A phenylalanine on one of the target's helices was the most distinctive residue of the site, lying in a hydrophobic patch next to a short run of acidic and polar residues. The target was a cyclic-phosphate processing Receiver domain-containing protein from Cytophagales, and the binder was a nanobody.

Target sequence: MTNYKLYIDDIRTPKTSGWVVVRSFDEFVYTIKRKGIPSEISFDHDLGWDYINNQEMKSGYDCAKWLVENDILIQNFNVHSANPVGAKNISCLLENFIRFKEKYEYA

Starting nanobody: QLQLVESGGGLVQAGGSMRLSCAASGFTFPRSMGWHRQAPGKQRELVAKINAIGTKYDDSVKGRFTISRDNTKNTVYLQMNSLKVEDTAVYYCAALGIEDYLLGPYWGQGTQVTVSS

This is the structural model for those sequences.
Amino acid sequence: MTNYKLYIDDIRTPKTSGWVVVRSFDEFVYTIKRKGIPSEISFDHDLGWDYINNQEMKSGYDCAKWLVENDILIQNFNVHSANPVGAKNISCLLENFIRFKEKYEYA
Amino acid sequence: QLQLVESGGGLVQAGGSMRLSCAASGFTFPRSMGWHRQAPGKQRELVAKINAIGTKYDDSVKGRFTISRDNTKNTVYLQMNSLKVEDTAVYYCAALGIEDYLLGPYWGQGTQVTVSS
């Protein structure tokens, strides 16, 4: 039983207190593995550029995809990204996963 | 595309053991995978699942079955010990995936496990 709120953003910090802040996909995954499933997640989409491999860093959408692919249900979330396409993609994926889990009654 | 192939089923006497394998192709990362079973005349039910943070078992198999994974082979195993006649069922491997923006469970074709008394 771990009750914490998780905020993923490569630069920004939440204006309110009580959040665990992570700065990358790798930190997001690591934190959930160590602390357990958070009660709430606030997502950014754009998490910066990987200058070593000359590509975008894994995004907030990749974080949401990882949750779904690992069967981790987060019912309380918001997206604080200014990227409207990224924000919609995250929201739609997680809302669809919630509906999927409502239809399949298994532990 | 995304494909799950079960193997290892067959006939076994009660009290015996059997190991099922599920090879996943089209997946490049570890993910949630699991085993379900369907006995004749019954609905498909979860047996065991494994993801990045742990494992979960149905109460009827706890202590007798063990799910495990080899990430280098993208293969999930179900070790079944102390088998009972009521474990007789078709066992299906399952995974969650996103293809063409659609979330869905992906199922294998199933492998029959028959436990004789």

Numbering is sequential along each chain and follows no antibody scheme. At the start, CDR3 covered that phenylalanine, target F100, while CDR1 and CDR2 met target E69, N70 and D71. All structures and binding changes below came from computational prediction, and none was measured.

## Round 1: position 96

L96->F in CDR3 was predicted to impair binding. The leucine had rested against target D71, F97 and F100, whereas phenylalanine kept only D71. Binder S32 also lost its backbone hydrogen bond to target E69, suggesting that the larger ring disturbed how the nanobody sat. The starting design remained the incumbent.

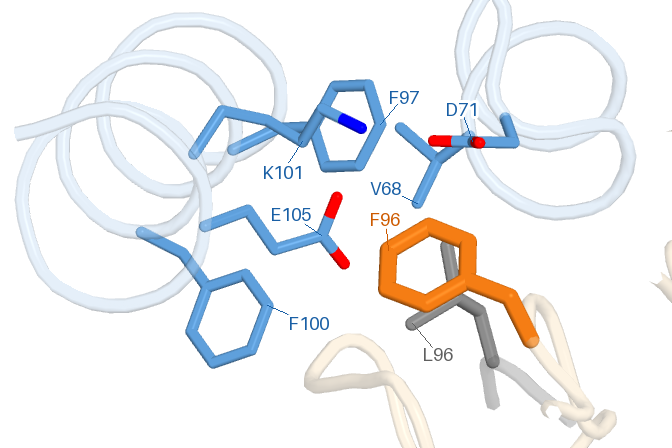
L96->F near target D71, F97 and F100, with the old side chain gray, the new one orange and target residues blue. These views use one predicted model apiece and draw its polar contacts as dashes; a bond that most other predictions lack is treated as absent in the text.

## Round 2: positions 96 and 98

L96->V with I98->M, both in CDR3, came out behind in the prediction and was dropped. Valine gave up the leucine's contacts and only grazed target E69. Methionine kept target K65 and L93 and added V68. Valine was probably too short to reach the aromatic patch, although neither edit was tested alone.

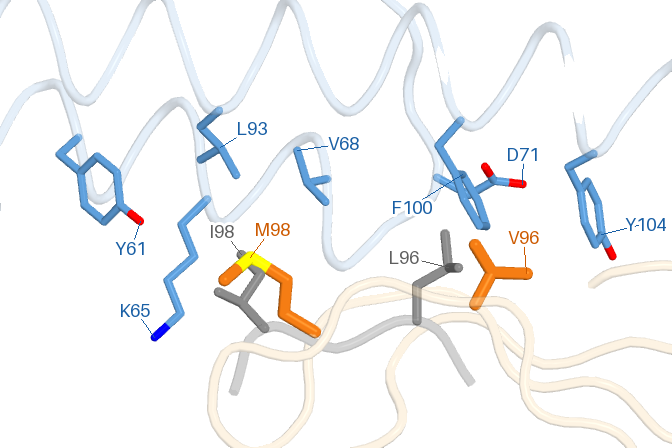
L96->V and I98->M among target K65, V68, D71, L93 and F100.

## Round 3: positions 49, 53 and 56

With K49->I, I53->Y and K56->M in CDR2, predicted affinity decreased sharply. In the incumbent, K49 formed a salt bridge with target D71, I53 lay against target K33, I37 and I72, and K56 hydrogen-bonded to the backbone of target A107. The variant could not be placed reliably, so contacts could not explain the loss. It was discarded.

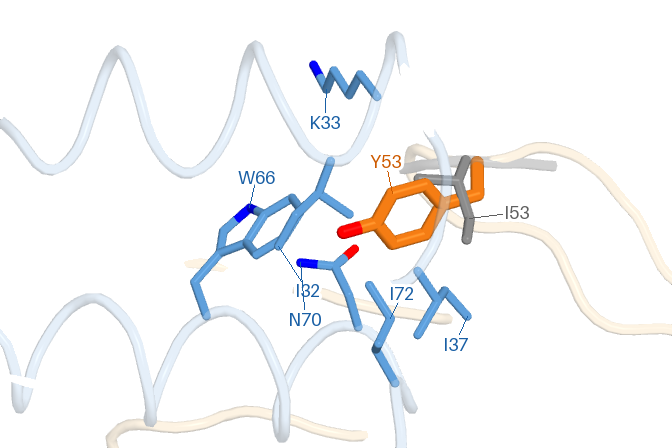
I53->Y laid onto the earlier design's pose, near target K33, I37 and I72.

## Round 4: positions 53 and 105

I53->K in CDR2 and P105->I in CDR3 were together predicted to be deleterious, and the incumbent stood. I53 had occupied a largely nonpolar spot, and P105 had touched target F100. A lysine beside target K33 may have been unfavorable, but there was no dependable pose to support that idea.

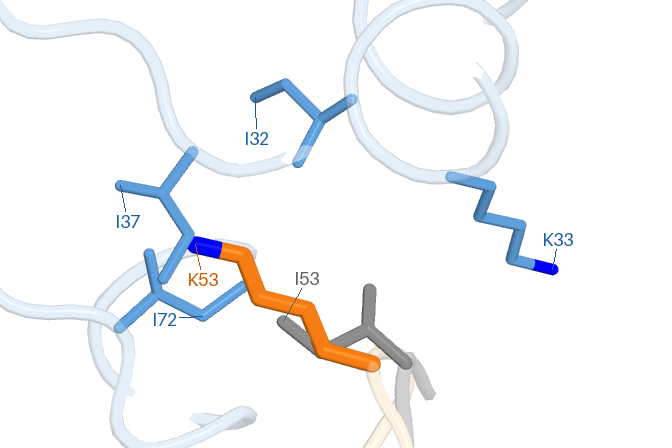
I53->K superimposed on the earlier pose, beside target I32, K33, I37 and I72.

## Round 5: positions 30 and 51

P30->G in CDR1 with N51->Q in CDR2 came out far behind in the prediction and was rejected. P30 had only brushed target N70, while N51 had sat against it and hydrogen-bonded to its backbone. A longer amide might have spoiled that geometry, but the variant's placement was too uncertain to tell.

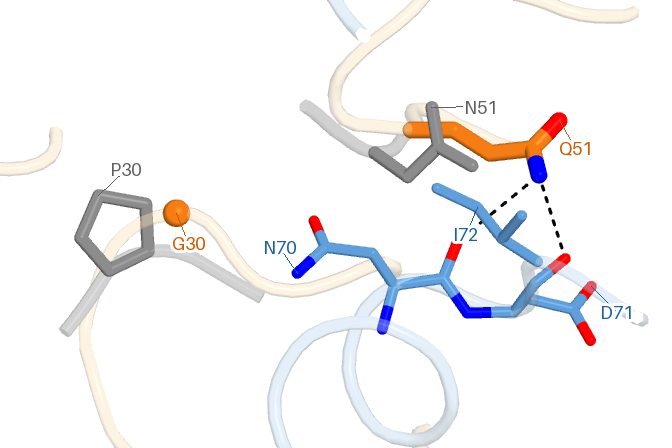
N51->Q and P30->G with target N70, D71 and I72.

## Round 6: position 103

L103->V in CDR3 was predicted to improve binding. Both side chains contacted target V68, F97 and F100. The gain appeared nearby, where binder Y101 now lay against target Y61 and N89 and hydrogen-bonded to N89. The smaller valine may have let the loop settle closer. This variant became the incumbent.

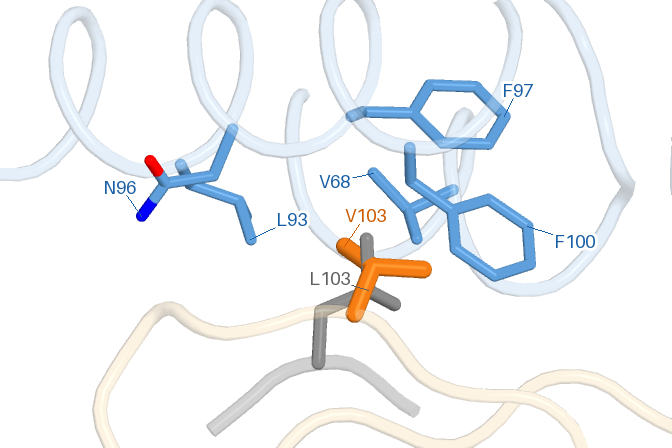
L103->V facing target V68, F97 and F100.

## Round 7: positions 28 and 105

Predicted affinity increased with T28->S in CDR1 and P105->Y in CDR3, and both were carried forward. Position 28 went from no steady contact to a faint one with target E69. Y105 kept the proline's contact with target F100 and reached target Y104, though binder H36, L46 and L96 lost contacts with the target's C-terminal tail. Aromatic packing was a plausible source of the gain, but the edits were not separated.

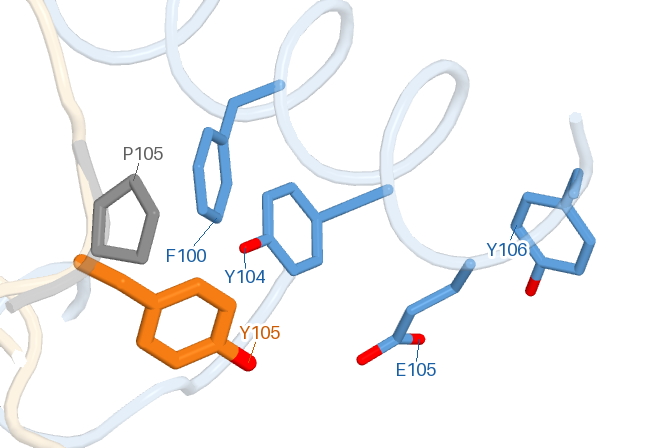
P105->Y beside target F100 and Y104.

## Round 8: positions 96, 103 and 105

L96->I with the reversions V103->L and Y105->P was predicted to be strongly damaging. Positions 96 and 105 kept their partners, but L103 lost target V68. Binder Y101 also lost its hydrogen bonds to target N89 and N96 and its contact with C92. This fitted the idea that position 103 influenced the seating of the loop, without proving it. The incumbent stayed.

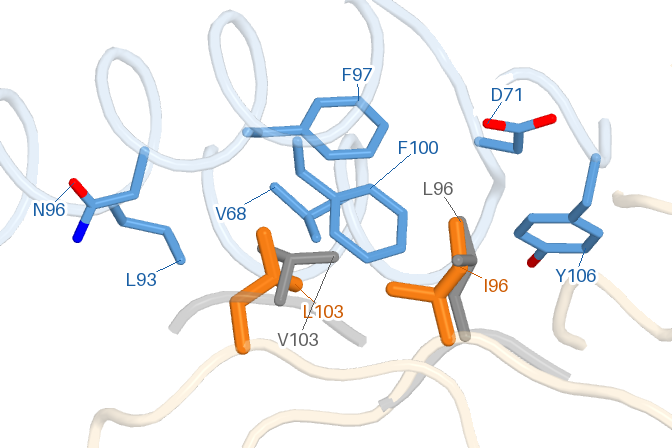
L96->I and V103->L near target V68, D71, F97 and F100.

## Round 9: position 49

K49->N was predicted to be neutral and was not adopted. The lysine had paired with target D71 but also sat near the positive charge of target K101. Asparagine made no lasting contact, while binder S28 gained a hydrogen bond to target E69. Losing an attraction and a repulsion together may have roughly balanced out.

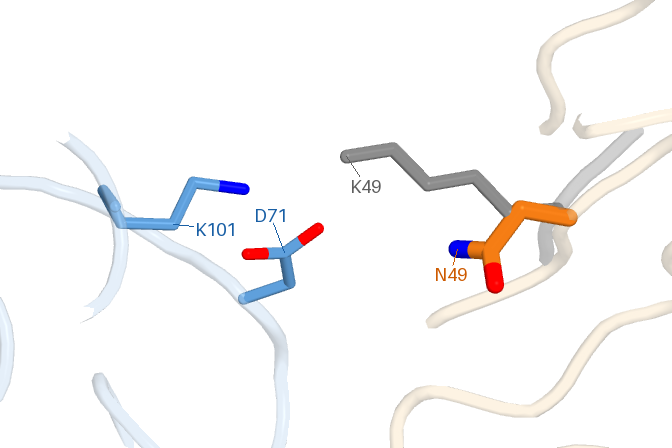
K49->N with target D71 and K101.

## Round 10: positions 30, 32 and 101

P30->G and S32->A in CDR1, with Y101->T in CDR3, came out ahead in the prediction and gave the new incumbent. G30 made slight contact with target N70. A32 preserved the serine's packing against N70 and its backbone hydrogen bond to target E69, which needed no hydroxyl.

T101 still touched target Y61, N89 and C92 and added L93. It kept the backbone hydrogen bond to target N96 and traded the side-chain bond to N89 for one to N96. A compact hydroxyl residue seemed to suit this partly polar surface, though the gain belonged to the three edits jointly.

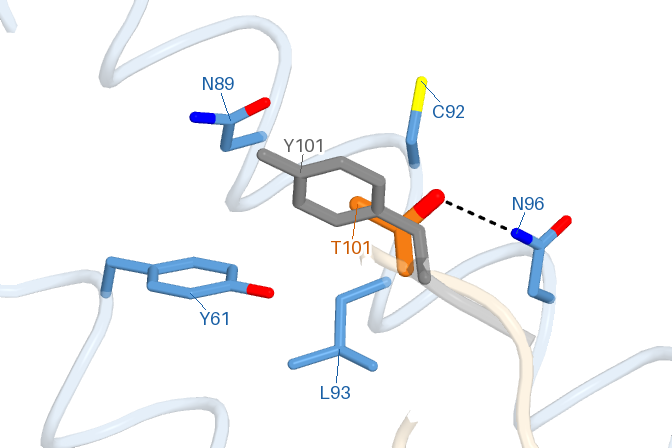
Y101->T among target Y61, N89, C92, L93 and N96.

## Round 11: positions 31, 98 and 101

The combination of R31->N, I98->T and T101->R was predicted to impair binding and was set aside. In CDR1, N31 still touched target E69 but could not form the salt bridge. T98 gained a hydrogen bond to E69 while losing target L93, and R101 lost the side-chain hydrogen bond to target N96. Any of these losses could have contributed.

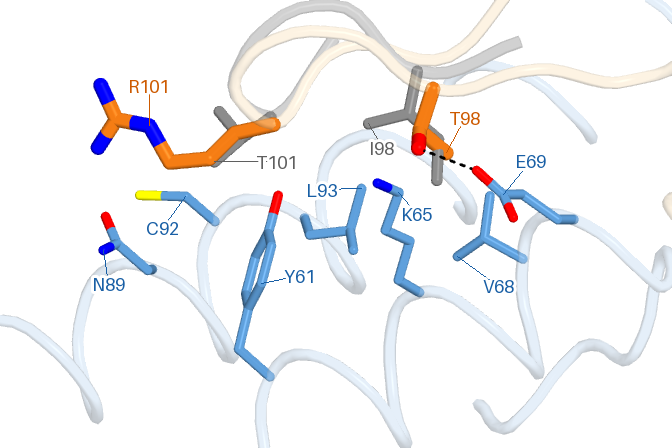
T101->R and I98->T near target Y61, K65, E69, N89 and L93.

## Round 12: position 96

L96->I alone left predicted affinity about unchanged, so leucine stayed. Isoleucine retained target D71, F97 and F100 and added V68. Alongside rounds 1 and 2, this suggested a preference for an aliphatic side chain of leucine's size. It also made the reversions the likelier cause of the loss in round 8.

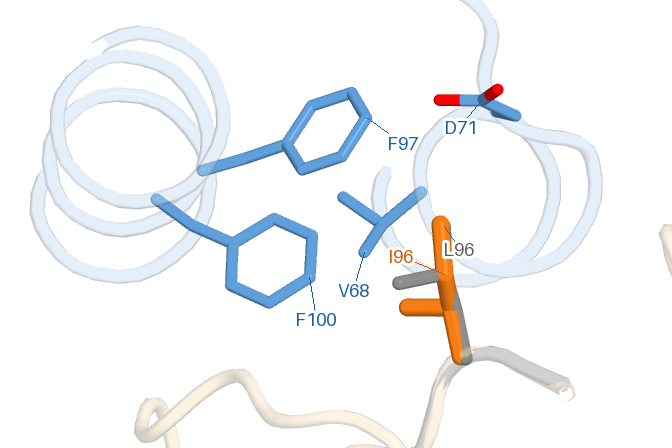
L96->I against target V68, D71, F97 and F100.

## Round 13: position 31

Predicted affinity decreased with R31->L, and arginine was retained. Leucine still lay against target E69, but the salt bridge was gone. With no other edit involved, the charge pair appeared to supply something that packing alone could not.

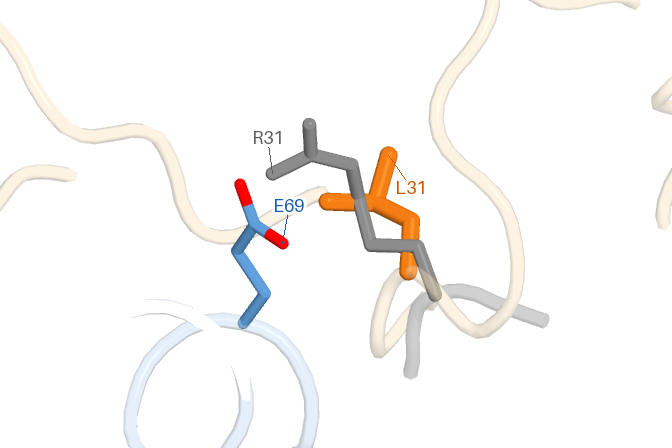
R31->L beside target E69.

## Round 14: position 101

T101->L was predicted to be tolerated, with no clear gain, and the incumbent held. Leucine kept target Y61, N89 and the backbone hydrogen bond to N96, but lost C92, L93 and the side-chain bond to N96. Those extra threonine contacts therefore seemed dispensable.

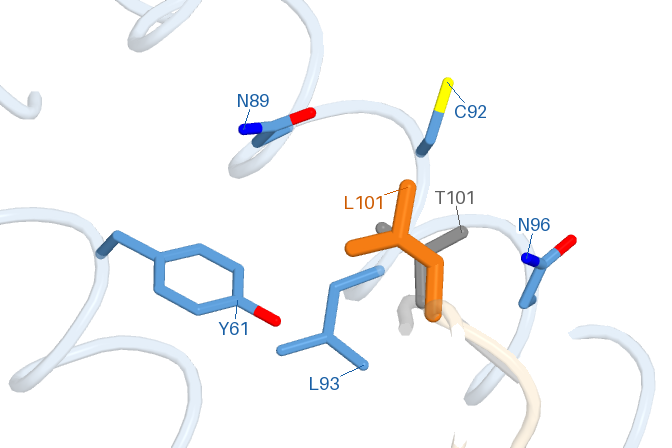
T101->L with target Y61, N89, C92, L93 and N96.

## Round 15: positions 100 and 105

D100->G with Y105->P in CDR3 was predicted to be deleterious and was not kept. Binder D100 had made no stable contact, and glycine gained a backbone hydrogen bond to target Y61. Proline kept target F100 but lost Y104. Binder I98 also lost target L93, and T101 lost its side-chain bond to target N96, perhaps reflecting a shift of the loop.

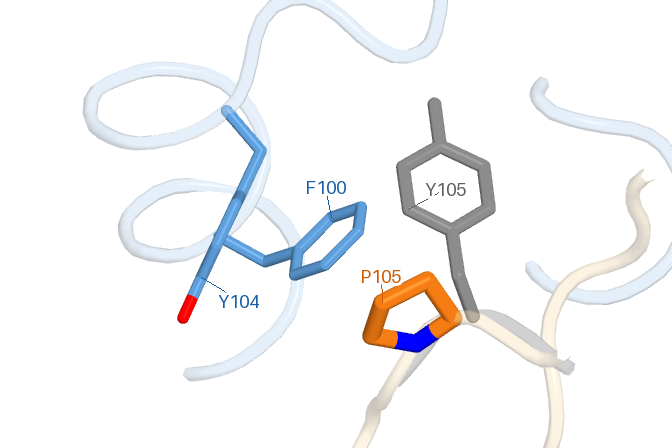
Y105->P next to target F100 and Y104.

## Round 16: positions 101, 104 and 105

T101->P, G104->S and Y105->P came out behind in the prediction, leaving the incumbent in place. P101 retained only the backbone hydrogen bond to target N96, and S104 lost the glycine's glancing contact with target F100. P105 kept F100 but exchanged target Y104 for Y106, and binder I98 again lost target L93. New contacts elsewhere, with target Y61 and the tail, apparently did not compensate.

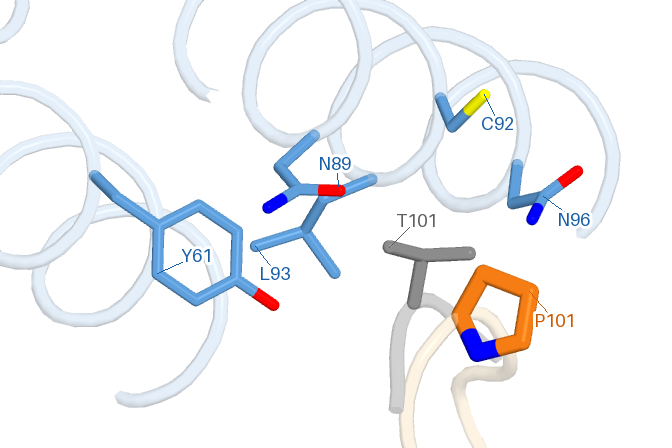
T101->P near target Y61, N89, C92, L93 and N96.

## The final design

The best design was the incumbent from round 10, carrying T28->S, P30->G, S32->A, Y101->T, L103->V and P105->Y. It came out far ahead of the start in the prediction, with a confidently modelled interface.

Final nanobody: QLQLVESGGGLVQAGGSMRLSCAASGFSFGRAMGWHRQAPGKQRELVAKINAIGTKYDDSVKGRFTISRDNTKNTVYLQMNSLKVEDTAVYYCAALGIEDTLVGYYWGQGTQVTVSS

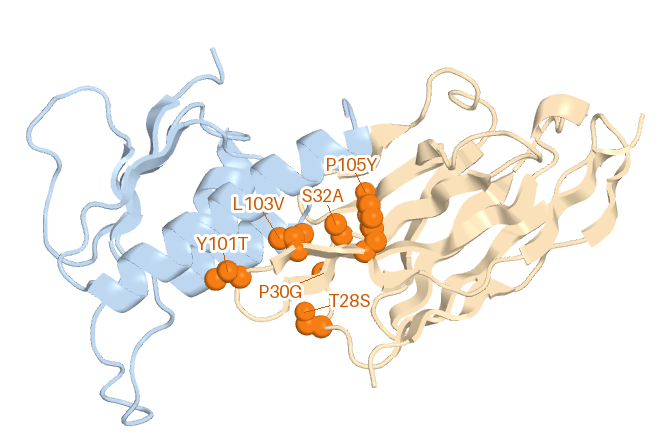
The final complex, with the target pale blue, the binder pale orange and side chains that differ from the start as orange spheres.

## What the target wanted

On the hydrophobic patch around target F97 and F100, the predictions favored closely sized CDR3 side chains: leucine or isoleucine at binder 96, and valine over leucine at 103. They also favored designs with tyrosine at 105 reaching target Y104, although that edit was never isolated. Binder I98 covered target K65 and L93, and position 101 accepted threonine or leucine, each with a backbone hydrogen bond to target N96.

At the polar edge, the predictions favored arginine at binder 31, paired with target E69. Binder A32, N51 and A52 supplied hydrogen bonds to target E69 and N70, and I53 packed against target I37 and I72. The salt bridge from binder K49 appeared optional.

The predictions disfavored phenylalanine at binder 96 and loss of the charge at 31. Valine at 96, glutamine at 51, tyrosine or lysine at 53, and a return to proline at 105 also looked worth avoiding, though each was tested only alongside other edits.